Recognition of a histidine phosphatase family protein by an antibody Fv

The target was a histidine phosphatase family protein from a Saprospiraceae bacterium, or possibly one domain of it. Its site combined loops with neighbouring helices rich in charged and polar side chains. All structures, and every gain, loss or lack of change described here, were computed rather than measured.

Target sequence: MVQQKEIFFIRHAKSDWSEPGMRDFERPLNGRGNKDASSIGEFLKSKIKVPYYIYCSSSQRTRETCQHFVKIWNTDSDAINFEDSLYHGSLADFKSSIRSTNDEFHHIVLIAHNPTMDELVRMLTKYAIYDMPTCGVIQTTYRLNSWRDFDFQYLNFVDRYVPKEI

Starting antibody, numbered sequentially along each chain: VH: EVQLQESGPGLVQPSQSLSITCTVSGFSLTTSEIHWVRQSPGKGLEWLGVIYYDGKTYYNAAFISRLSISKDNSKSQVFFKMNSLQTNDTAIYFCVRDEPGSTNKFYWGQGTLVTVSA VL: DVLMTQTPLSLPVSLGDQASISCRSSQTLQRSFGDILLEWYLQKPGQSPKLLIYKNSFRASGVPDRFSGSGSGTDFTLKISRVEAADLGVYYCFQLFKGPFTFGGGTKLEIK

Backbone model:
């Protein structure tokens, strides 16, 4: 029986805008964002299976979101890659990261930003869903055997999870 | 390949407005922040404000009443406007790109000298 | 506003000397993951400032290893192990922790 590969695409949790003039790259999570990241991390704990690999944008807010997950899941640091190319990265940048993944990992978590997350959910759901809220999750299954052959056309949408609905 | 070029009036009379255009190339204004900095003999380097990739702005409180920054992403131009100039606003004005990523680099324009004199 | 106090204002040296430049902030510049949001620049006459050090201790691309940044809390130091003629000019520290972003007053590195 062929093992089903899955990808969880996650938009970072809510950012802190109370400090005006901050560089966007350094913008941290706010209080609600930290709470939501923890809640989503606990919710996903039973859905994400070892061995998994995490791609995370290198910005402050995505790293803080990721840190909540890493703590809850007890993730090995060797299973995480922080990538500058995912900071406001395109779908092509997502594809590049996914294609580089060793096939031993059957679950991928990719943590990044809008507007690319909105673009992705629209594509995967044929505009049945338009928006990814902060800390929203897109769960997908991947139809092929190797990450090297990845393209978005081979993803099946499974569900969307948002902090309000946990 | 990254370039920023400021174009300003050179000489401005007191109480008049300053307009500077920063024309950029080698990157997109939709993925970068543009900062404005001036340098004067009396005050050294002063950060004036920023326009974010999404068009939101933040200004140094000392300048907020007379400063506006805007951009046109399709023309690769950022516009700096400051009202009510006085002689102590004489400075070299720079536009500066904040390169996104963990290995930060600010790319500075050449600067444009603005002299405020009657 | 975060005040950046830079000393000395002028630093006369002979070529080959070690030089140290101090920068003090009125508050911490450190983020939760340990990043210190401080930069060092060198400006030569008629030129724009050029980045030497980012995040307090990382050399920008093309910057020789005789430049090093160090410090913690609110006290930071740029060190040049052996000054060369190309190193002469005005050095600035710059904080990117909190807007409005602020510069030190500058240190002129010059020949005795």
């Amino acid at each position: 029986m062929v093992q089903q590969k899955e990808i969880f695409f996650i938009r970072h949790a809510k950012s802190d805008w109370s400090e005006p003039g901050m560089r966007d790259f350094e913008r941290p999570l706010n209080g609600r964002g930290n709470k939501d990241a923890s809640s989503i991390g606990e919710f996903l704990k039973s859905k994400i299976k070892v061995p998994y690999y995490i791609y995370c944008s290198s910005s402050q807010r995505t790293r803080e979101t990721c840190q909540h997950f890493v703590k809850i899941w007890n993730t090995d640091s060797d299973a995480i890659n922080f990538e500058d190319s995912l900071y406001h990265g395109s779908l092509a940048d997502f594809k590049s990261s996914i294609r580089s993944t060793n096939d031993e990992f059957h679950h991928i978590v990719l943590i990044a930003h809008n507007p690319t997350m909105d673009e992705l959910v629209r594509m995967l759901t044929k505009y049945a869903i338009y928006d990814m809220p902060t800390c929203g999750v897109i769960q997908t299954t991947y139809r092929l055997n190797s990450w090297r052959d990845f393209d978005f056309q081979y993803l099946n949408f499974v569900d969307r999870y948002v902090p309000k609905e946990i | 390949e990254v370039q920023l070029q400021e174009s300003g009036p050179g000489l401005v009379q007191p109480s008049q407005s300053l307009s500077i255009t920063c024309t950029v190339s080698g990157f997109s204004l939709t993925t970068s922040e543009i900062h404005w900095v001036r340098q004067s003999p009396g005050k050294g380097l002063e950060w004036l404000g920023v326009i974010y990739y999404d068009g939101k702005t933040y200004y140094n409180a000392a300048f907020i009443s007379r400063l506006s920054i805007s951009k046109d992403n399709s023309k690769s131009q950022v516009f700096f406007k400051m009202n009510s100039l006085q002689t102590n606003d004489t400075a070299i004005y720079f536009c500066v790109r904040d390169e996104p990523g963990s290995t930060n680099k600010f790319y500075w324009g050449q600067g444009t000298l603005v002299t405020v004199s009657a | 506003d975060v005040l950046m106090t830079q000393t000395p204002l002028s630093l006369p040296v002979s070529l080959g000397d070690q030089a140290s430049i101090s920068c003090r902030s009125s508050q911490t510049l450190q983020r939760s993951f340990g990043d210190i949001l401080l930069e060092w620049y060198l400006q030569k006459p008629g030129q724009s400032p050029k980045l030497l050090i980012y995040k307090n201790s990382f050399r920008a691309s093309g910057v020789p290893d005789r430049f090093s940044g160090s410090g913690s809390g609110t006290d930071f130091t740029l060190k040049i192990s052996r000054v060369e003629a190309a190193d002469l000019g005005v050095y600035y520290c710059f904080q990117l922790f909190k807007g409005p972003f602020t510069f030190g007053g500058g240190t002129k590195l010059e020949i005795k």

The site included target residues W17 to R27, a helical patch of Q60, R63, E64 and Q67, and a flank formed by D84, Y87 and H88. Each trial modified the parent, the best design up to that point.

The first trial made the light-chain mutation R31L in CDR-L1, where the arginine grazed target M22, E26 and Q60. The modelled interface deteriorated sharply, and the mutation was discarded. No reliable pose emerged, so contacts could not explain the loss, although a hydrocarbon side chain may have been ill suited to these largely polar surroundings.

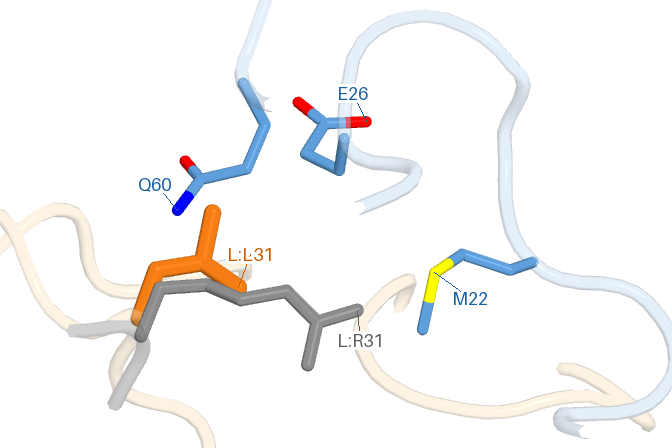
Light-chain R31L, with the old side chain gray, the new one orange, and target M22, E26 and Q60 blue. Dashes in these pictures mark polar contacts in a single prediction; the text goes by what most predictions agree on, which may be fewer bonds.

Heavy-chain D98Q replaced a CDR-H3 aspartate that formed a salt bridge with target R23. It was predicted to be neutral, and the parent stood. Glutamine rested against R23, while contacts elsewhere were both gained and lost. The charge at this position thus appeared dispensable.

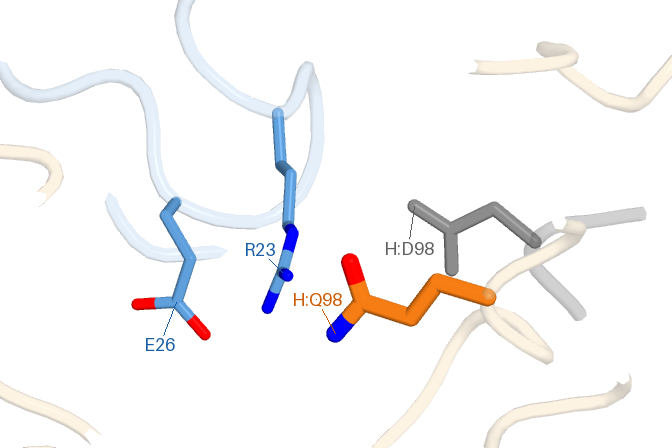
Heavy-chain D98Q beside target R23 and E26.

In CDR-H2, heavy-chain Y53F removed the hydroxyl from a ring lying against target D24 and H88. The modelled interface was essentially unchanged, and tyrosine stayed. Phenylalanine made the same contacts, suggesting that the hydroxyl contributed little.

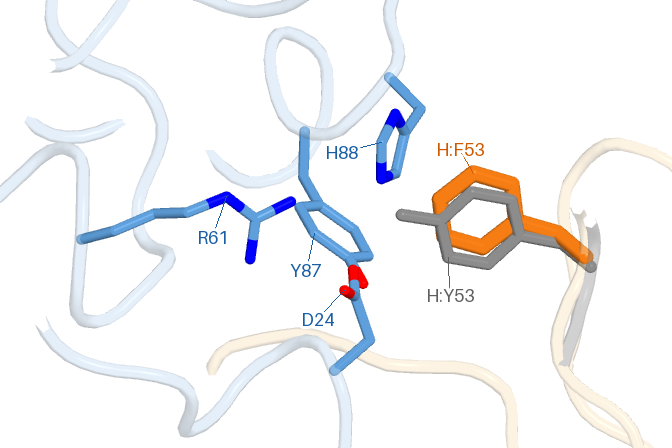
Heavy-chain Y53F with target D24, R61, Y87 and H88.

The fourth trial combined heavy-chain T31N in CDR-H1 with light-chain D35E in CDR-L1 and L96S in CDR-L3. The threonine had no lasting target contact, the aspartate paired with target R63, and the leucine lay against target R23. The modelled interface improved, and all three were carried forward. Asparagine brushed target H88, glutamate preserved the salt bridge, and serine added a hydrogen bond to R23. Heavy-chain N104 also gained hydrogen bonds to target R23 and E26. This richer polar network may explain the gain, but no single mutation could be credited.

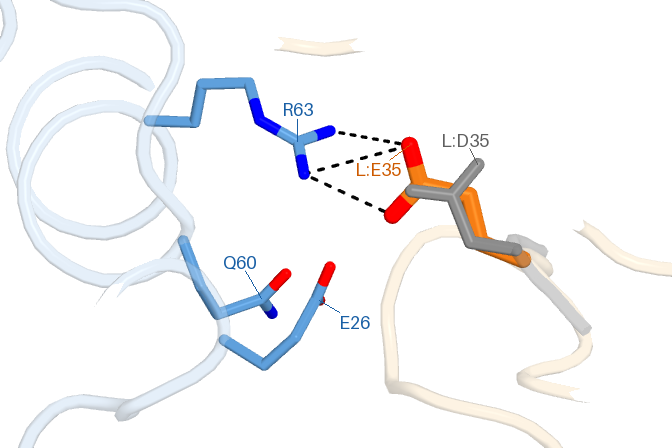
Light-chain D35E near target E26, Q60 and R63.

Heavy-chain Y58F in CDR-H2 was next paired with light-chain F101L in CDR-L3. The tyrosine had covered target P20 and G21, and the phenylalanine had contacted target R23. The pair was predicted to be beneficial and entered the parent. Heavy-chain F58 now met target W17 and P20, while the leucine only skimmed G21 and R23. Heavy-chain W47 reached target G21, and heavy-chain Y52 reached W17 and D24. Together, the smaller side chains may have let the target loop settle against the heavy chain.

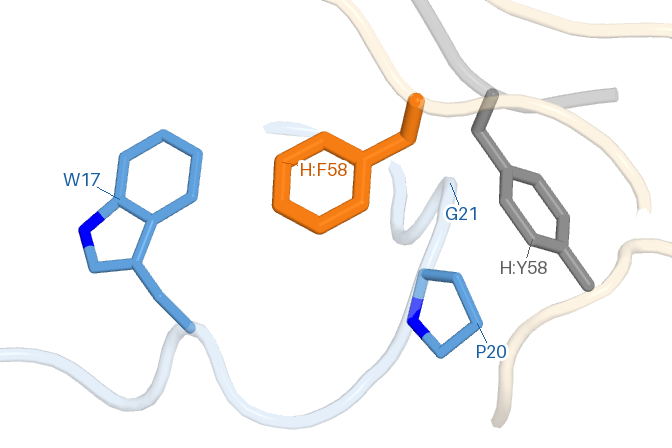
Heavy-chain Y58F with target W17, P20 and G21.

The sixth trial joined two reversions, heavy-chain F58Y and light-chain E35D, to heavy-chain N104P in CDR-H3. On the target, the phenylalanine touched W17 and P20, the glutamate paired with R63, and the asparagine hydrogen-bonded to E26 and, through its backbone, to R23. The predicted effect was neutral, and none was kept. Both reverted residues retained those partners, whereas proline lost the hydrogen bonds. The shorter aspartate no longer lay near the like charge of target E26, so opposing effects may have cancelled.

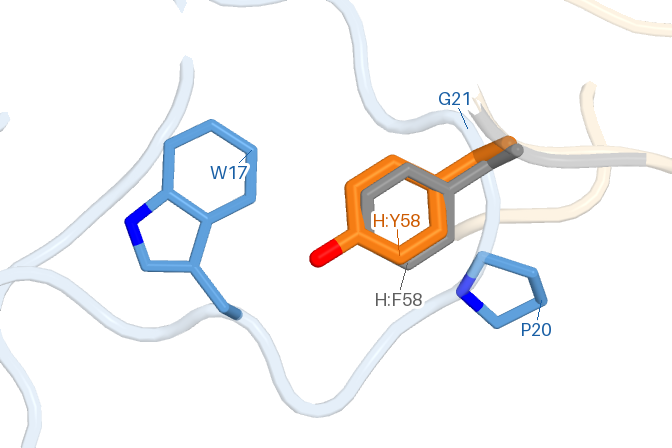
Heavy-chain F58Y with target W17, P20 and G21.

Light-chain L101Y replaced the leucine that skimmed target G21 and R23. It was predicted to be strongly deleterious, and leucine remained. Tyrosine contacted target G21, M22 and R23 and hydrogen-bonded to the backbone of G21 and R23, but light-chain R31 lost a bond to the backbone of target E26. The bulky ring may have shifted the overall fit, since its own added contacts did not explain the result.

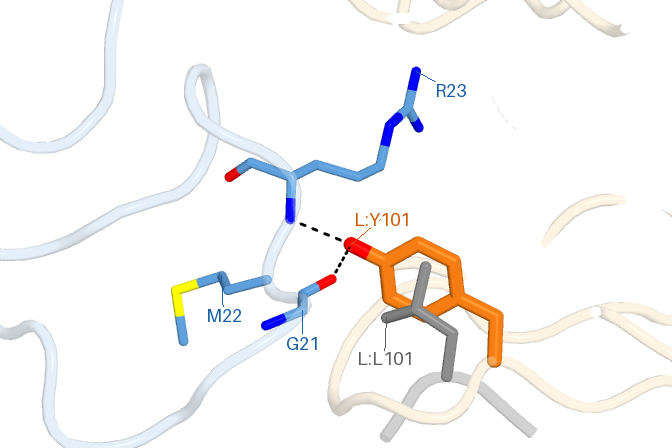
Light-chain L101Y beside target G21, M22 and R23.

Heavy-chain D98S changed the aspartate that lay against target R23 in a salt bridge. The modelled interface improved, and serine was adopted. It scarcely reached R23, but light-chain F94 now met that arginine, and light-chain S96 switched its hydrogen bond from target R23 to E26. Because glutamine had also removed the charge without benefit, the likelier cause was the extra room around R23.

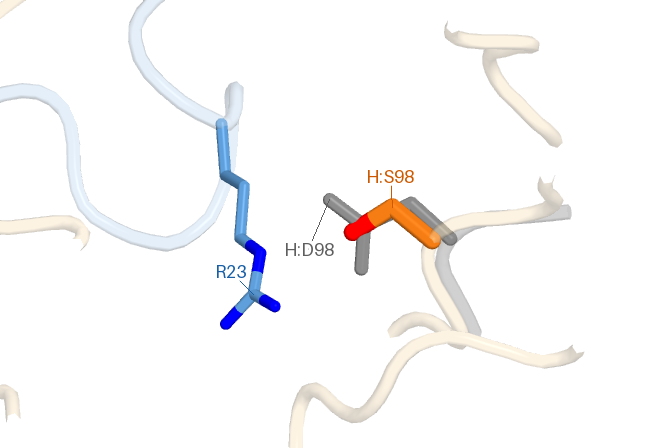
Heavy-chain D98S beside target R23.

The ninth trial introduced light-chain S32E in CDR-L1 and G99K in CDR-L3. The serine hydrogen-bonded to target Q60 and E64, and the glycine lightly touched target E19 and P20. A large deterioration of the modelled interface followed, and both were dropped. Lysine leaned on P20, but glutamate found no stable partner, and light-chain F33 lost contact with target Q60 and R63. Repulsion from E64 was a plausible cause, though the two mutations were not separated.

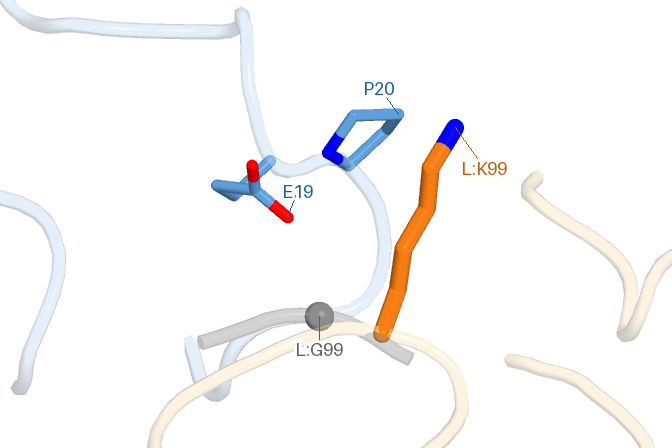
Light-chain G99K with target E19 and P20.

Heavy-chain Y52R in CDR-H2 and G101V in CDR-H3 were tested with light-chain F33S in CDR-L1. The tyrosine lay against target W17 and D24 and hydrogen-bonded to R27 and the M22 backbone. The glycine grazed target F25, D84 and Y87, and the phenylalanine spanned the helical patch. The set was predicted to be highly deleterious and was not retained. Arginine kept the M22 bond but sat near the positive R27, valine met D84, and serine made no steady contact. Losing two broad aromatic contacts probably mattered, although the blame could not be apportioned.

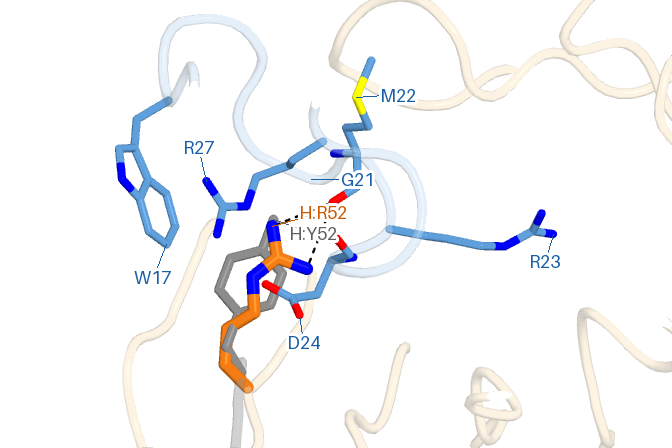
Heavy-chain Y52R among target W17, M22, D24 and R27.

Light-chain R31N altered an arginine that by now rested on target P28 and Q60. The mutation was predicted to be beneficial and joined the parent. Asparagine hydrogen-bonded to Q60, while target E19 gained a salt bridge with light-chain K98 and a hydrogen bond from the backbone of light-chain G99. Given the earlier leucine result, shortening this side chain seemed useful only if it remained polar.

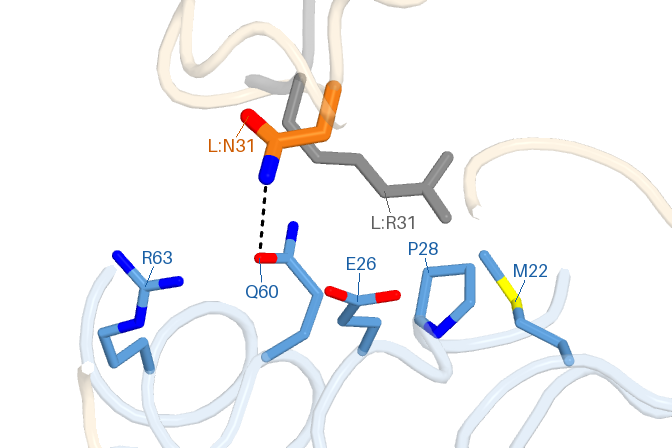
Light-chain R31N near target E26, P28 and Q60.

Heavy-chain Y53T removed the ring that touched target H88. The modelled interface was about as good as before, and the parent was kept. Threonine had no persistent target contact, implying, with the earlier phenylalanine result, that little depended on this position.

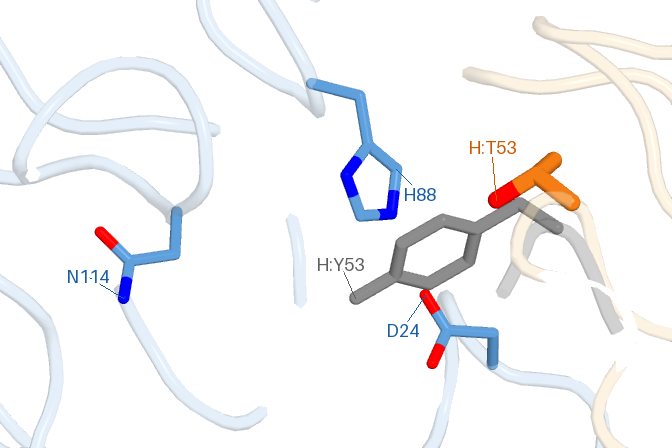
Heavy-chain Y53T with target D24, H88 and N114.

The thirteenth trial combined heavy-chain H35I in CDR-H1 and N104I with light-chain N31Y. The histidine brushed target G21 and R23, the heavy-chain asparagine engaged target R23, F25 and E26, and the light-chain asparagine bonded to target Q60. The modelled interface deteriorated greatly, and all three were discarded. Heavy-chain I35 had no steady contact, and I104 touched R23 without hydrogen bonds. Tyrosine kept the Q60 bond, but light-chain S32 and F33 both lost that partner. Since an earlier trial had tolerated losing the N104 bonds, crowding at Q60 may have contributed.

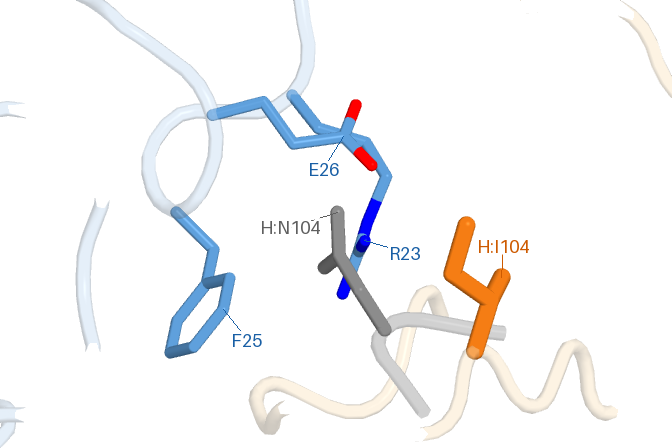
Heavy-chain N104I beside target R23, F25 and E26.

Heavy-chain E33S in CDR-H1 and F106Y in CDR-H3 accompanied light-chain G99Y. The glutamate bonded to the backbone of target D24 despite their like charges, the phenylalanine lay against target R23, and the glycine backbone bonded to target E19. This combination was predicted to be strongly deleterious, leaving the parent in place. Serine lost contact, heavy-chain Y106 hydrogen-bonded to R23, and light-chain Y99 met target G21 and R23, while heavy-chain N104 lost its hold on R23 and F25. The missing D24 bond or added bulk around R23 could have been responsible.

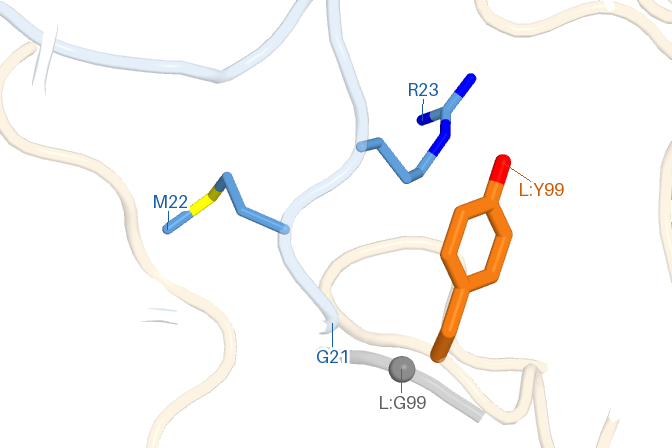
Light-chain G99Y with target G21, M22 and R23, the old binder being laid onto the new pose.

Light-chain L101P exchanged a leucine that now rested on target G21. It was predicted to be neutral and was not adopted. Proline made the same contact, consistent with a position that accommodated modest aliphatic side chains more readily than tyrosine.

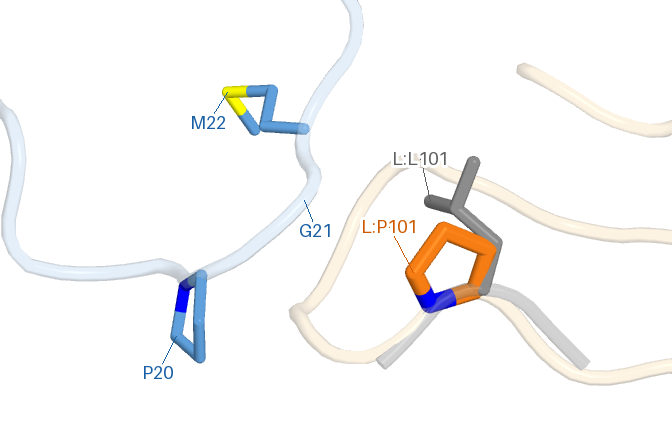
Light-chain L101P near target P20, G21 and M22.

The best design came from the eleventh trial, and its confidently modelled interface was greatly improved over the start. It carried heavy-chain T31N, Y58F and D98S, with light-chain R31N, D35E, L96S and F101L.

Final sequence: VH: EVQLQESGPGLVQPSQSLSITCTVSGFSLTNSEIHWVRQSPGKGLEWLGVIYYDGKTFYNAAFISRLSISKDNSKSQVFFKMNSLQTNDTAIYFCVRSEPGSTNKFYWGQGTLVTVSA VL: DVLMTQTPLSLPVSLGDQASISCRSSQTLQNSFGEILLEWYLQKPGQSPKLLIYKNSFRASGVPDRFSGSGSGTDFTLKISRVEAADLGVYYCFQSFKGPLTFGGGTKLEIK

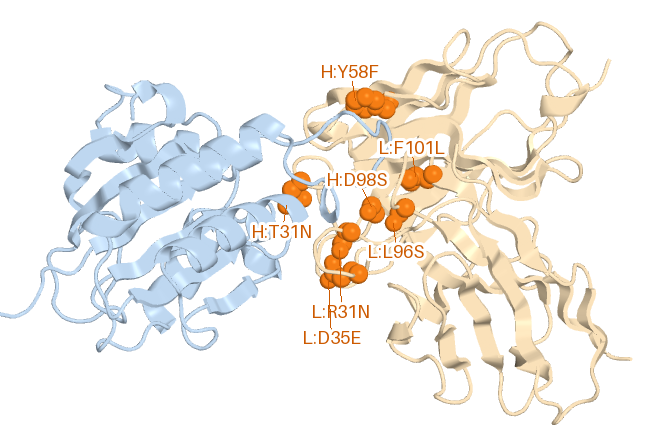
The final complex, with the target pale blue, the binder pale orange, and side chains that differ from the start as orange spheres.

Against the target's helical patch, the predictions favored a short polar side chain at light-chain 31, alongside serine at 32, an aromatic ring at 33 and an acid at 35. Around target R23, they favored room, with small polar residues at heavy-chain 98 and light-chain 96 and a modest aliphatic one at light-chain 101. Aromatic rings at heavy-chain 52 and 58 covered target W17, and heavy-chain E33 and N104 supplied hydrogen bonds, whereas heavy-chain 53 was permissive. The preferences at light-chain 31 and 101 and heavy-chain 98 rested on single mutations and were the firmest. The predictions disfavored leucine at light-chain 31 and tyrosine at light-chain 101 and, less certainly, removing the broadly contacting rings, adding bulk around target R23, or placing like charges beside target R27 and E64.